Fitting a helical minibinder to the loops of a dual OB domain protein

Loops that mix aromatic rings, exposed backbone and charges of both signs pose a chemical problem: a binder must cover the rings without stranding polar groups away from water. Such is the site on this target, a dual OB domain-containing protein from Pseudomonas. All structures and binding effects here come from computation rather than measurement.

Target sequence: MPYYYEILCLANSNKYSGRCVAGKITEGPRAGHWLRPIGTGEKHEITDRDRLYQDNSYAQKLDIIRIKFKALAAPSFQQENNVIDDETYWVKTAQATLADLENLLDHPRTLWENGNHSYSGVNDRVSTDILTQPRQTLLLIKPTNVRISVEAEGAQFGNFKRVVRAHFTYNSIDYALTVKDAEAEAYYLSQPDGEYPISANYFTISLGEAYKGEAYKLVAAIF

Starting binder: MANLLPLLGDDEKVMEALEVESKKVFAETDIYRKRDLLEELLAQTEIIYAADPEPQYQHAIEVLIIGLKDGQHDVDVADREANQ

The two are predicted to dock like this:
Amino acid sequence: MPYYYEILCLANSNKYSGRCVAGKITEGPRAGHWLRPIGTGEKHEITDRDRLYQDNSYAQKLDIIRIKFKALAAPSFQQENNVIDDETYWVKTAQATLADLENLLDHPRTLWENGNHSYSGVNDRVSTDILTQPRQTLLLIKPTNVRISVEAEGAQFGNFKRVVRAHFTYNSIDYALTVKDAEAEAYYLSQPDGEYPISANYFTISLGEAYKGEAYKLVAAIF
Amino acid sequence: MANLLPLLGDDEKVMEALEVESKKVFAETDIYRKRDLLEELLAQTEIIYAADPEPQYQHAIEVLIIGLKDGQHDVDVADREANQ
């Protein structure tokens, strides 16, 4: 039985050839809960066609969007996943402002479990040994001391792809997470390598799909 | 692509071979050939990582694994653009 949710879009991040879209439900008994629309394709990304409005514009952060869903997602630790009806236009019903996000903050003590670092990251991984049950994998927070770095982290191996990474503090804990916010990533990749201190009011942080025993924490949106 | 698994047990030689092979893979311009190379090197690199190399190499191998997965994503995007 198909169903509808209206969400305030708090993430529109890069995933394969499409997007990872997520937001908080605006109305009904689940208002304030996170929802992650996923596509019907192999990698579950939202295509540009999926997030298309009838006026040929695309869903963006801070849009309030009515979306039709067709099924529960396959089981995973990401409790927010719902499969869209990809034959139905998304409908923009309203526009949120930056001020609206203050009342939507999550207040986690930490960004999931800490202590696992990739080579270039800080507290950017969670062992899948503890990700055995559905749990919240999306968070809206206020970061402090934000710096964005741009560099080719894999140059030793001939991989000169430049990576956008956010370095920040939350609740006195340091993080260095890759930035996958499509708009922010494109902007910083257009800039020279280096470090860019910024003022940011809010981050959406996501815990991505597992690979090789780890799930990565990502900055899915910068506001 | 060379078979690196016979080198297991000699982490320095494994790392040298990973650097040689990865540079070839990332320089490849034919997206379909690159896709095959990425898949093969990722599979070998995962086995190498699982063989518990010395700590000074573990982090570099993690960087490579991340880069290979990102490369697979990039090839998927390029394939879609070329055929759609």
């Amino acid at each position: 039985m198909p169903y509808y949710y209206e969400i305030l879009c708090l993430a529109n991040s890069n995933k394969y050839s499409g997007r990872c879209v997520a937001g908080k439900i605006t109305e009904g008994p689940r208002a304030g809960h996170w929802l992650r629309p996923i596509g019907t394709g192999e990698k579950h990304e939202i295509t540009d066609r999926d997030r298309l409005y009838q006026d040929n514009s695309y869903a963006q952060k801070l849009d309030i969007i009515r979306i039709k869903f067709k099924a529960l997602a396959a089981p995973s630790f990401q409790q927010e996943n719902n499969v869209i009806d990809d034959e139905t236009y998304w409908v923009k019903t309203a526009q949120a402002t930056l001020a609206d996000l203050e009342n939507l903050l999550d207040h986690p003590r930490t960004l999931w479990e800490n202590g696992n670092h990739s080579y270039s990251g800080v507290n950017d991984r969670v062992s899948t040994d503890i990700l055995t049950q559905p749990r919240q994998t999306l968070l809206l927070i206020k970061p402090t001391n934000v710096r964005i770095s741009v560099e080719a982290e894999g140059a030793q191996f001939g991989n000169f792809k430049r990576v956008v990474r956010a370095h920040f503090t939350y609740n006195s804990i340091d993080y260095a997470l890759t930035v996958k916010d499509a708009e922010a990533e494109a902007y910083y990749l257009s800039q020279p390598d280096g470090e860019y201190p910024i003022s940011a009011n809010y981050f959406t942080i996501s815990l991505g799909e597992a690979y090789k025993g780890e799930a990565y924490k990502l900055v899915a949106a910068i506001f | 692509m060379a078979n690196l698994l016979p080198l297991l047990g000699d982490d320095e030689k494994v790392m040298e071979a990973l650097e040689v092979e990865s540079k070839k893979v990332f320089a490849e311009t034919d997206i379909y050939r690159k896709r095959d190379l990425l898949e093969e090197l990722l599979a070998q690199t995962e086995i190498i990582y699982a063989a518990d190399p010395e700590p000074q190499y573990q982090h570099a191998i993690e960087v490579l694994i991340i880069g290979l997965k990102d490369g697979q994503h990039d090839v998927d995007v390029a394939d879609r653009e070329a055929n759609q």

The 84-residue binder meets the site with its first and third helices. Each step modifies the current lead and is judged against it.

Is binding lost with E19K, H73Y and D76E? The binder's first-helix Glu19 hydrogen-bonds to the target's Gln156 and touches Phe157; on its third helix, His73 rests against target Tyr16 and Asp76 has no steady partner. No, predicted binding is gained, and this becomes the current lead. Lys19 keeps only Phe157, Tyr73 adds a hydrogen bond to the Tyr16 backbone, and Glu76 bonds to Tyr16 and pairs with target Lys43. Longer reach probably helps, though no single swap can be credited.

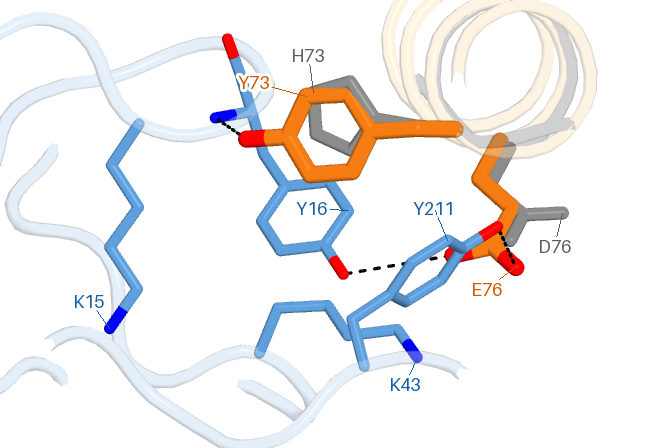
H73Y and D76E near target Tyr16 and Lys43, with old side chains gray, new ones orange and target residues blue. Here and below, any dashes link polar atoms that lie close in one sampled model; the text counts only contacts that most of the models share.

Would Q72W be a step backward? The binder's Gln72, on the third helix, only brushes target Tyr211 and Lys212. Yes, modelled binding worsens. Trp72 merely grazes target Lys43, and the Glu76 salt bridge to that lysine disappears. The bulky ring seems to disturb a charge pair without earning packing of its own.

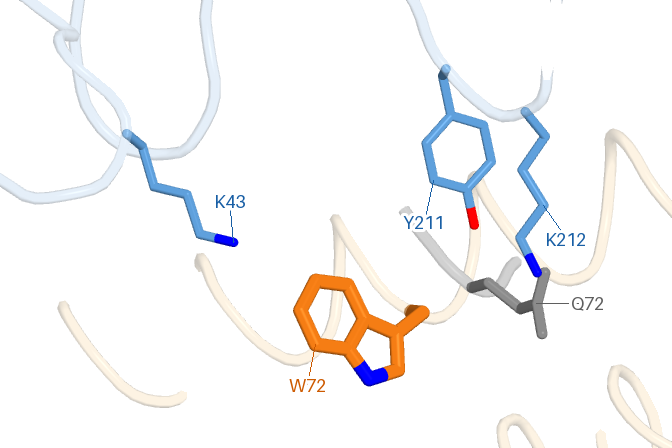
Q72W with target Lys43, Tyr211 and Lys212.

Keep, cut or indifferent on E76I, which replaces the binder glutamate holding target Tyr16 and Lys43? Cut; predicted binding worsens. Ile76 hardly reaches either, while binder Tyr73 loses its backbone hydrogen bond and Asp74 leaves target Lys161. A hydrocarbon side chain cannot replace the glutamate's polar bonds, which likely steadied its neighbours.

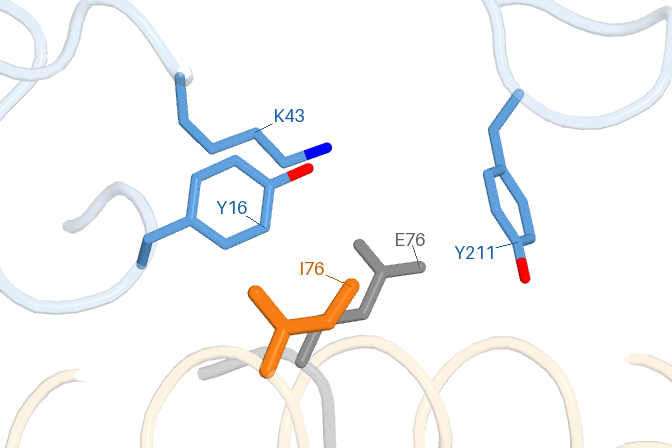
E76I with target Tyr16, Lys43 and Tyr211.

Do A60N and L64F impair binding? Both original residues lie on the binder's third helix, against target Phe157. Yes, the computed impairment is severe. No reliable bound arrangement emerges, so the new contacts are unknown. Both swaps add bulk, and crowding around the target's ring is plausible.

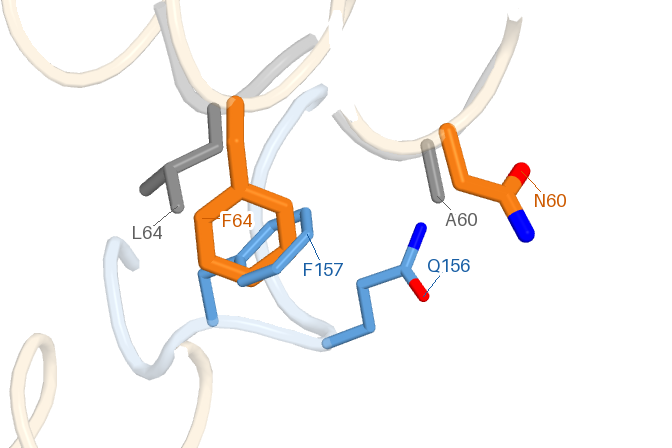
A60N and L64F, overlaid on the earlier pose, near target Gln156 and Phe157.

Would K19R with S22R count as affinity maturation? On the binder's first helix, both old residues touch target Phe157, and Ser22 also hydrogen-bonds to its backbone. No, predicted affinity erodes sharply. The binder finds no convincing placement. Arginine may be too large for the serine's close approach, but the two swaps cannot be separated.

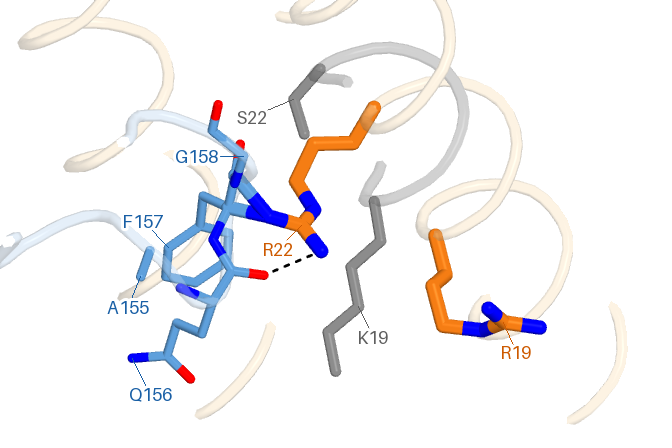
K19R and S22R beside the target loop from Ala155 to Gly158.

Does D70P favour binding or disfavour it? The binder's Asp70, within the third helix, forms a salt bridge with target Lys161. The model strongly disfavours it. Pro70 touches target Tyr211 as the binder shifts; new contacts appear, but Val63 leaves target Phe157, Ile66 leaves Ser118 and Tyr73 loses its bond to Tyr16. Proline removes both a charge and a helical backbone hydrogen bond, and either could matter.

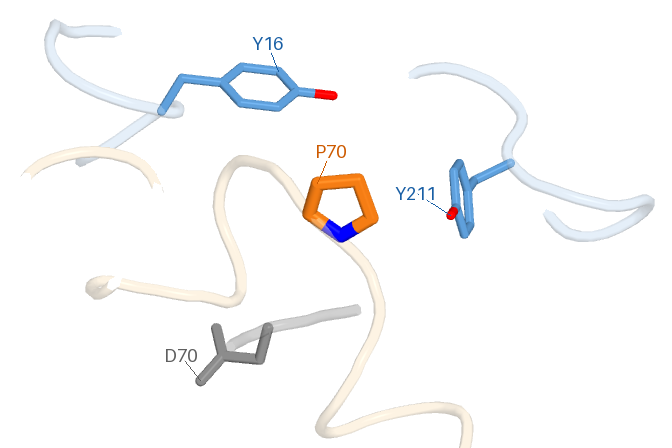
D70P near target Tyr16 and Tyr211, with the old binder overlaid on the new pose.

Is binding lost with A60W, at the binder alanine lying against target Phe157? Yes, predicted binding declines steeply. Trp60 still touches that ring and even hydrogen-bonds to target Gln156, but binder Met15 loses Phe157 and the Asp70 bridge to Lys161 breaks. As the earlier asparagine hinted, this position seems to need a very small side chain.

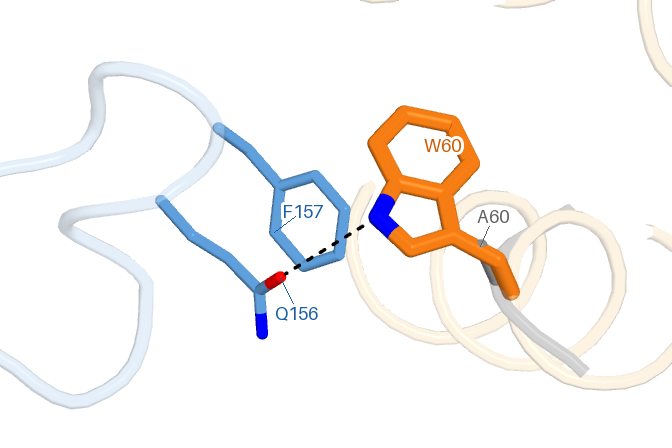
A60W near target Gln156 and Phe157, with the old binder overlaid on the new pose.

Would L64Y, at another binder residue touching target Phe157, set things back? Yes, modelled binding is much worse. Tyr64 keeps the contact and binder Phe26 gains one, but the binder moves, and its Met15, Lys19 and Ser22 all lose their packing on that ring. An aromatic here probably displaces the target's phenylalanine from the first helix, which would also fit the variant containing L64F.

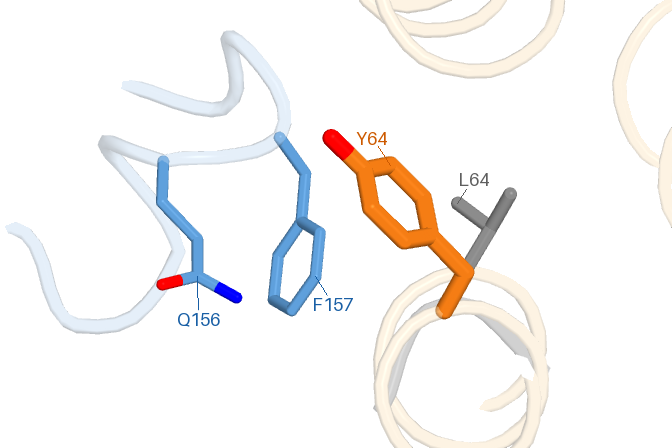
L64Y near target Gln156 and Phe157, with the old binder overlaid on the new pose.

What is the call on E62S: keep, cut or indifferent? In the current lead, third-helix Glu62 lies against target Tyr119. Cut; predicted binding falls a long way. Ser62 scarcely reaches the ring. That alone hardly explains so large a drop, although the charge may matter too, since Glu62 pairs with target Arg125 in the starting design.

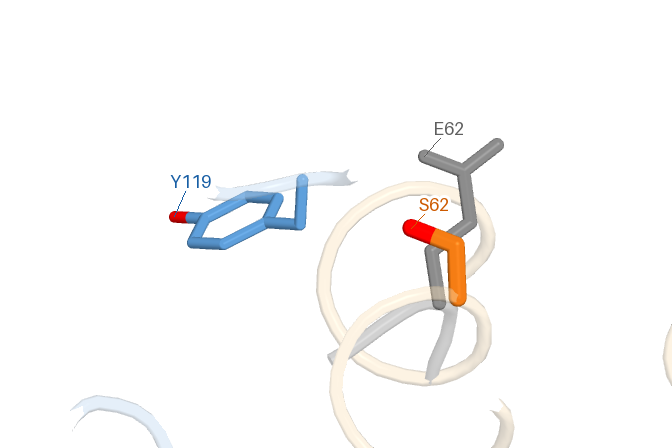
E62S beside target Tyr119.

Do F26R, A60L and V63I impair binding? The binder's first-helix Phe26 covers target Gly158 and Asn159, Ala60 touches Phe157, and Val63 touches both Tyr119 and Phe157. Yes, heavily, in the prediction. No trustworthy complex forms. Enlarging position 60 is again a suspect, as is trading a flat ring for a charge over the loop.

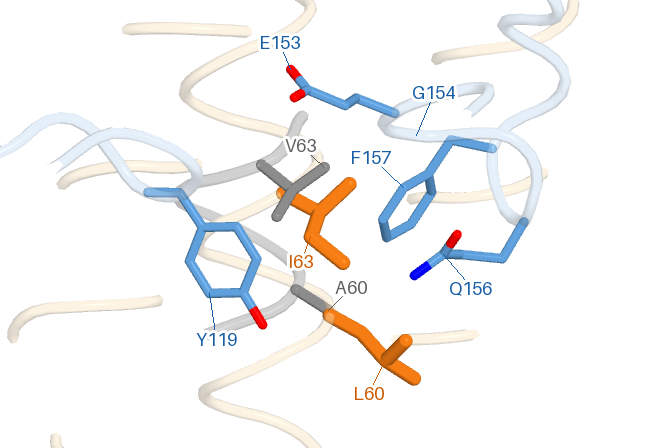
A60L and V63I among target Tyr119, Gly154, Gln156 and Phe157.

Would I65M with I66D mature affinity? On the binder's third helix, Ile65 has no lasting target contact and Ile66 leans on target Ser118. Yes, predicted affinity improves, and both swaps enter the current lead. Met65 still has no steady partner, whereas Asp66 keeps Ser118, hydrogen-bonds to the Tyr119 backbone and pairs with target Arg125. A carboxylate appears to suit this polar patch, though it is not tested alone.

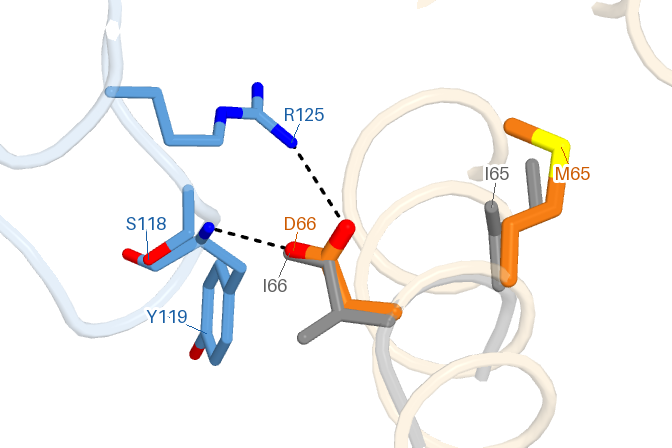
I65M and I66D near target Ser118, Tyr119 and Arg125.

Do F26Y, D70K and R80I favour binding or disfavour it? Binder Phe26 covers target Gly158 and Asn159, Asp70 pairs with Lys161, and third-helix Arg80 touches Tyr16 and Lys43 while pairing with Glu45. They are predicted to disfavour it greatly. The binding geometry becomes uncertain. Removing the binder's partners for Lys161 and Glu45, and setting lysine against lysine, could explain this, but the blame cannot be divided.

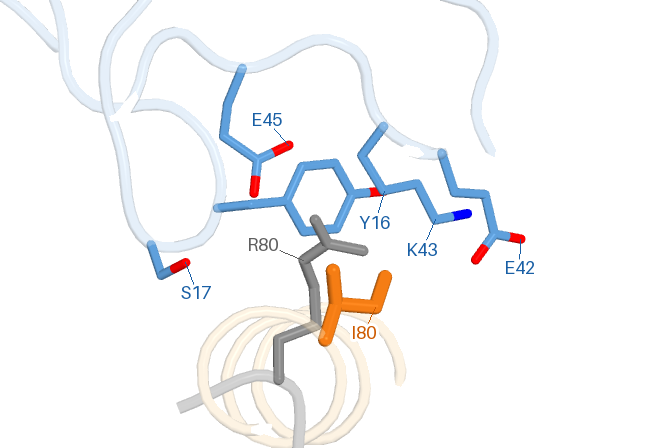
R80I, overlaid on the earlier pose, near target Tyr16, Lys43 and Glu45.

Is binding lost with Y73H, E76S and E81A? Along the binder's third helix, Tyr73 engages target Tyr16 and Tyr211, Glu76 now holds Lys43 and Tyr211, and Glu81 touches Ser17. Yes, computed binding declines. His73 retains only its packing on Tyr16, Ser76 just skims Lys43, and Ala81 has no steady contact. Shorter side chains apparently give up more than the scattered new contacts elsewhere repay.

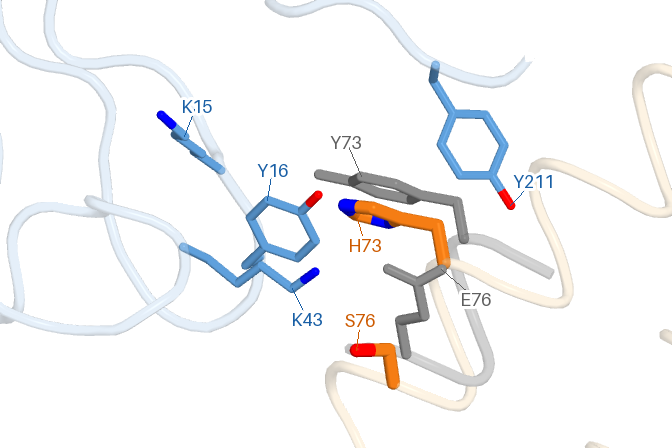
Y73H and E76S near target Tyr16, Lys43 and Tyr211.

Would Q72E be a step backward? The binder's Gln72 now rests on target Lys212. No, it is a large predicted step forward, and becomes the current lead. Glu72 hydrogen-bonds to target Tyr211 and lies against it. The binder settles differently: Leu18 gains target Phe157, Lys19 bonds to Gln156 and Pro55 reaches Tyr119, while Val63 leaves Tyr119, Leu64 leaves Phe157 and Asp66 loses its backbone bond. Unlike tryptophan, glutamate offers a strong hydrogen-bond acceptor, though the gain may owe as much to the wider rearrangement.

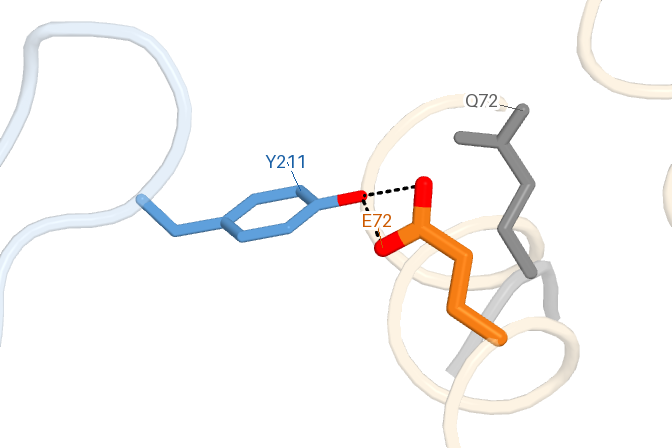
Q72E beside target Tyr211, with the old binder overlaid on the new pose.

Keep, cut or indifferent on V63I alone? The binder's Val63 now sits against target Gly154, Phe157 and Asn159. Indifferent; predicted binding is essentially flat, so valine stays. Ile63 touches the same residues, and binder Glu76 regains its bridge to target Lys43. There seems to be room for the extra carbon, suggesting that the other swaps drove the earlier three-swap loss, although that lead sat differently.

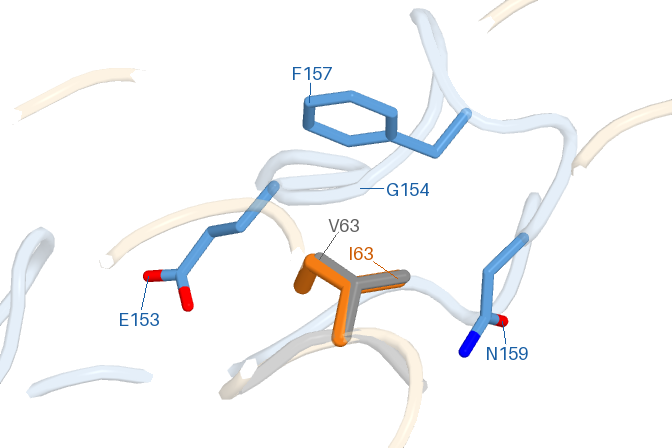
V63I among target Glu153, Gly154, Phe157 and Asn159.

Do I31L, P55D and K69E impair binding? The binder's second-helix Ile31 has no steady target contact; on the third helix, Pro55 touches target Tyr119, and Lys69 lies against Tyr16 and Tyr211, with a backbone hydrogen bond to the latter. Yes, modelled binding is badly impaired. Leu31 and Asp55 have no stable partners, and Glu69 only grazes Tyr211 and Tyr216. The binder shifts, making some new contacts but losing the bonds from Gln58 and His59 to the target's backbone. Proline's ring and lysine's long hydrocarbon stem probably suit tyrosine faces better than carboxylates do.

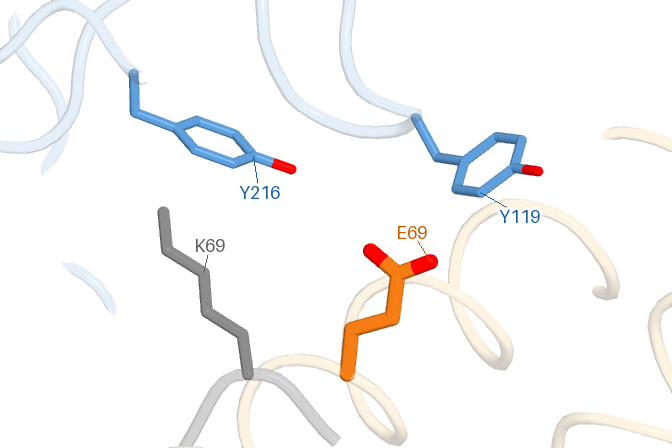
K69E with target Tyr119 and Tyr216, the old binder overlaid on the new pose.

The best design overall carries E19K, I65M, I66D, Q72E, H73Y and D76E. It is predicted to bind far better than the start, with a confidently modelled interface.

Final binder: MANLLPLLGDDEKVMEALKVESKKVFAETDIYRKRDLLEELLAQTEIIYAADPEPQYQHAIEVLMDGLKDGEYDVEVADREANQ

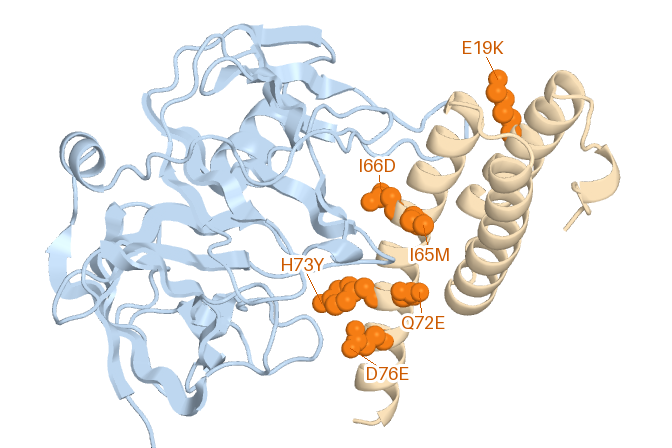
The final complex, with the target pale blue, the binder pale orange and changed side chains as orange spheres.

The predictions favour a close fit around target Phe157, supplied by binder Met15, Leu18, Lys19, Ser22, His59, Ala60 and Val63, with Phe26 covering the adjoining loop. Position 60 does best small, 63 accepts valine or isoleucine, and 64 prefers leucine to an aromatic.

Elsewhere they favour acids facing the target's hydrogen-bond donors and positive charges: in the final model, Glu62 meets Arg125, Asp66 and Asp70 meet Lys161, and Glu72 meets Tyr211. Binder Pro55, Lys69 and Tyr73 provide packing against the target's tyrosines. Glutamate outperforms isoleucine at 76, though it ends up close to the like charge of target Glu42. The changes to avoid, on these predictions, are substantial bulk around Phe157, tryptophan at 72, proline at 70, and shortening or neutralising the side chains that reach the target's polar loops.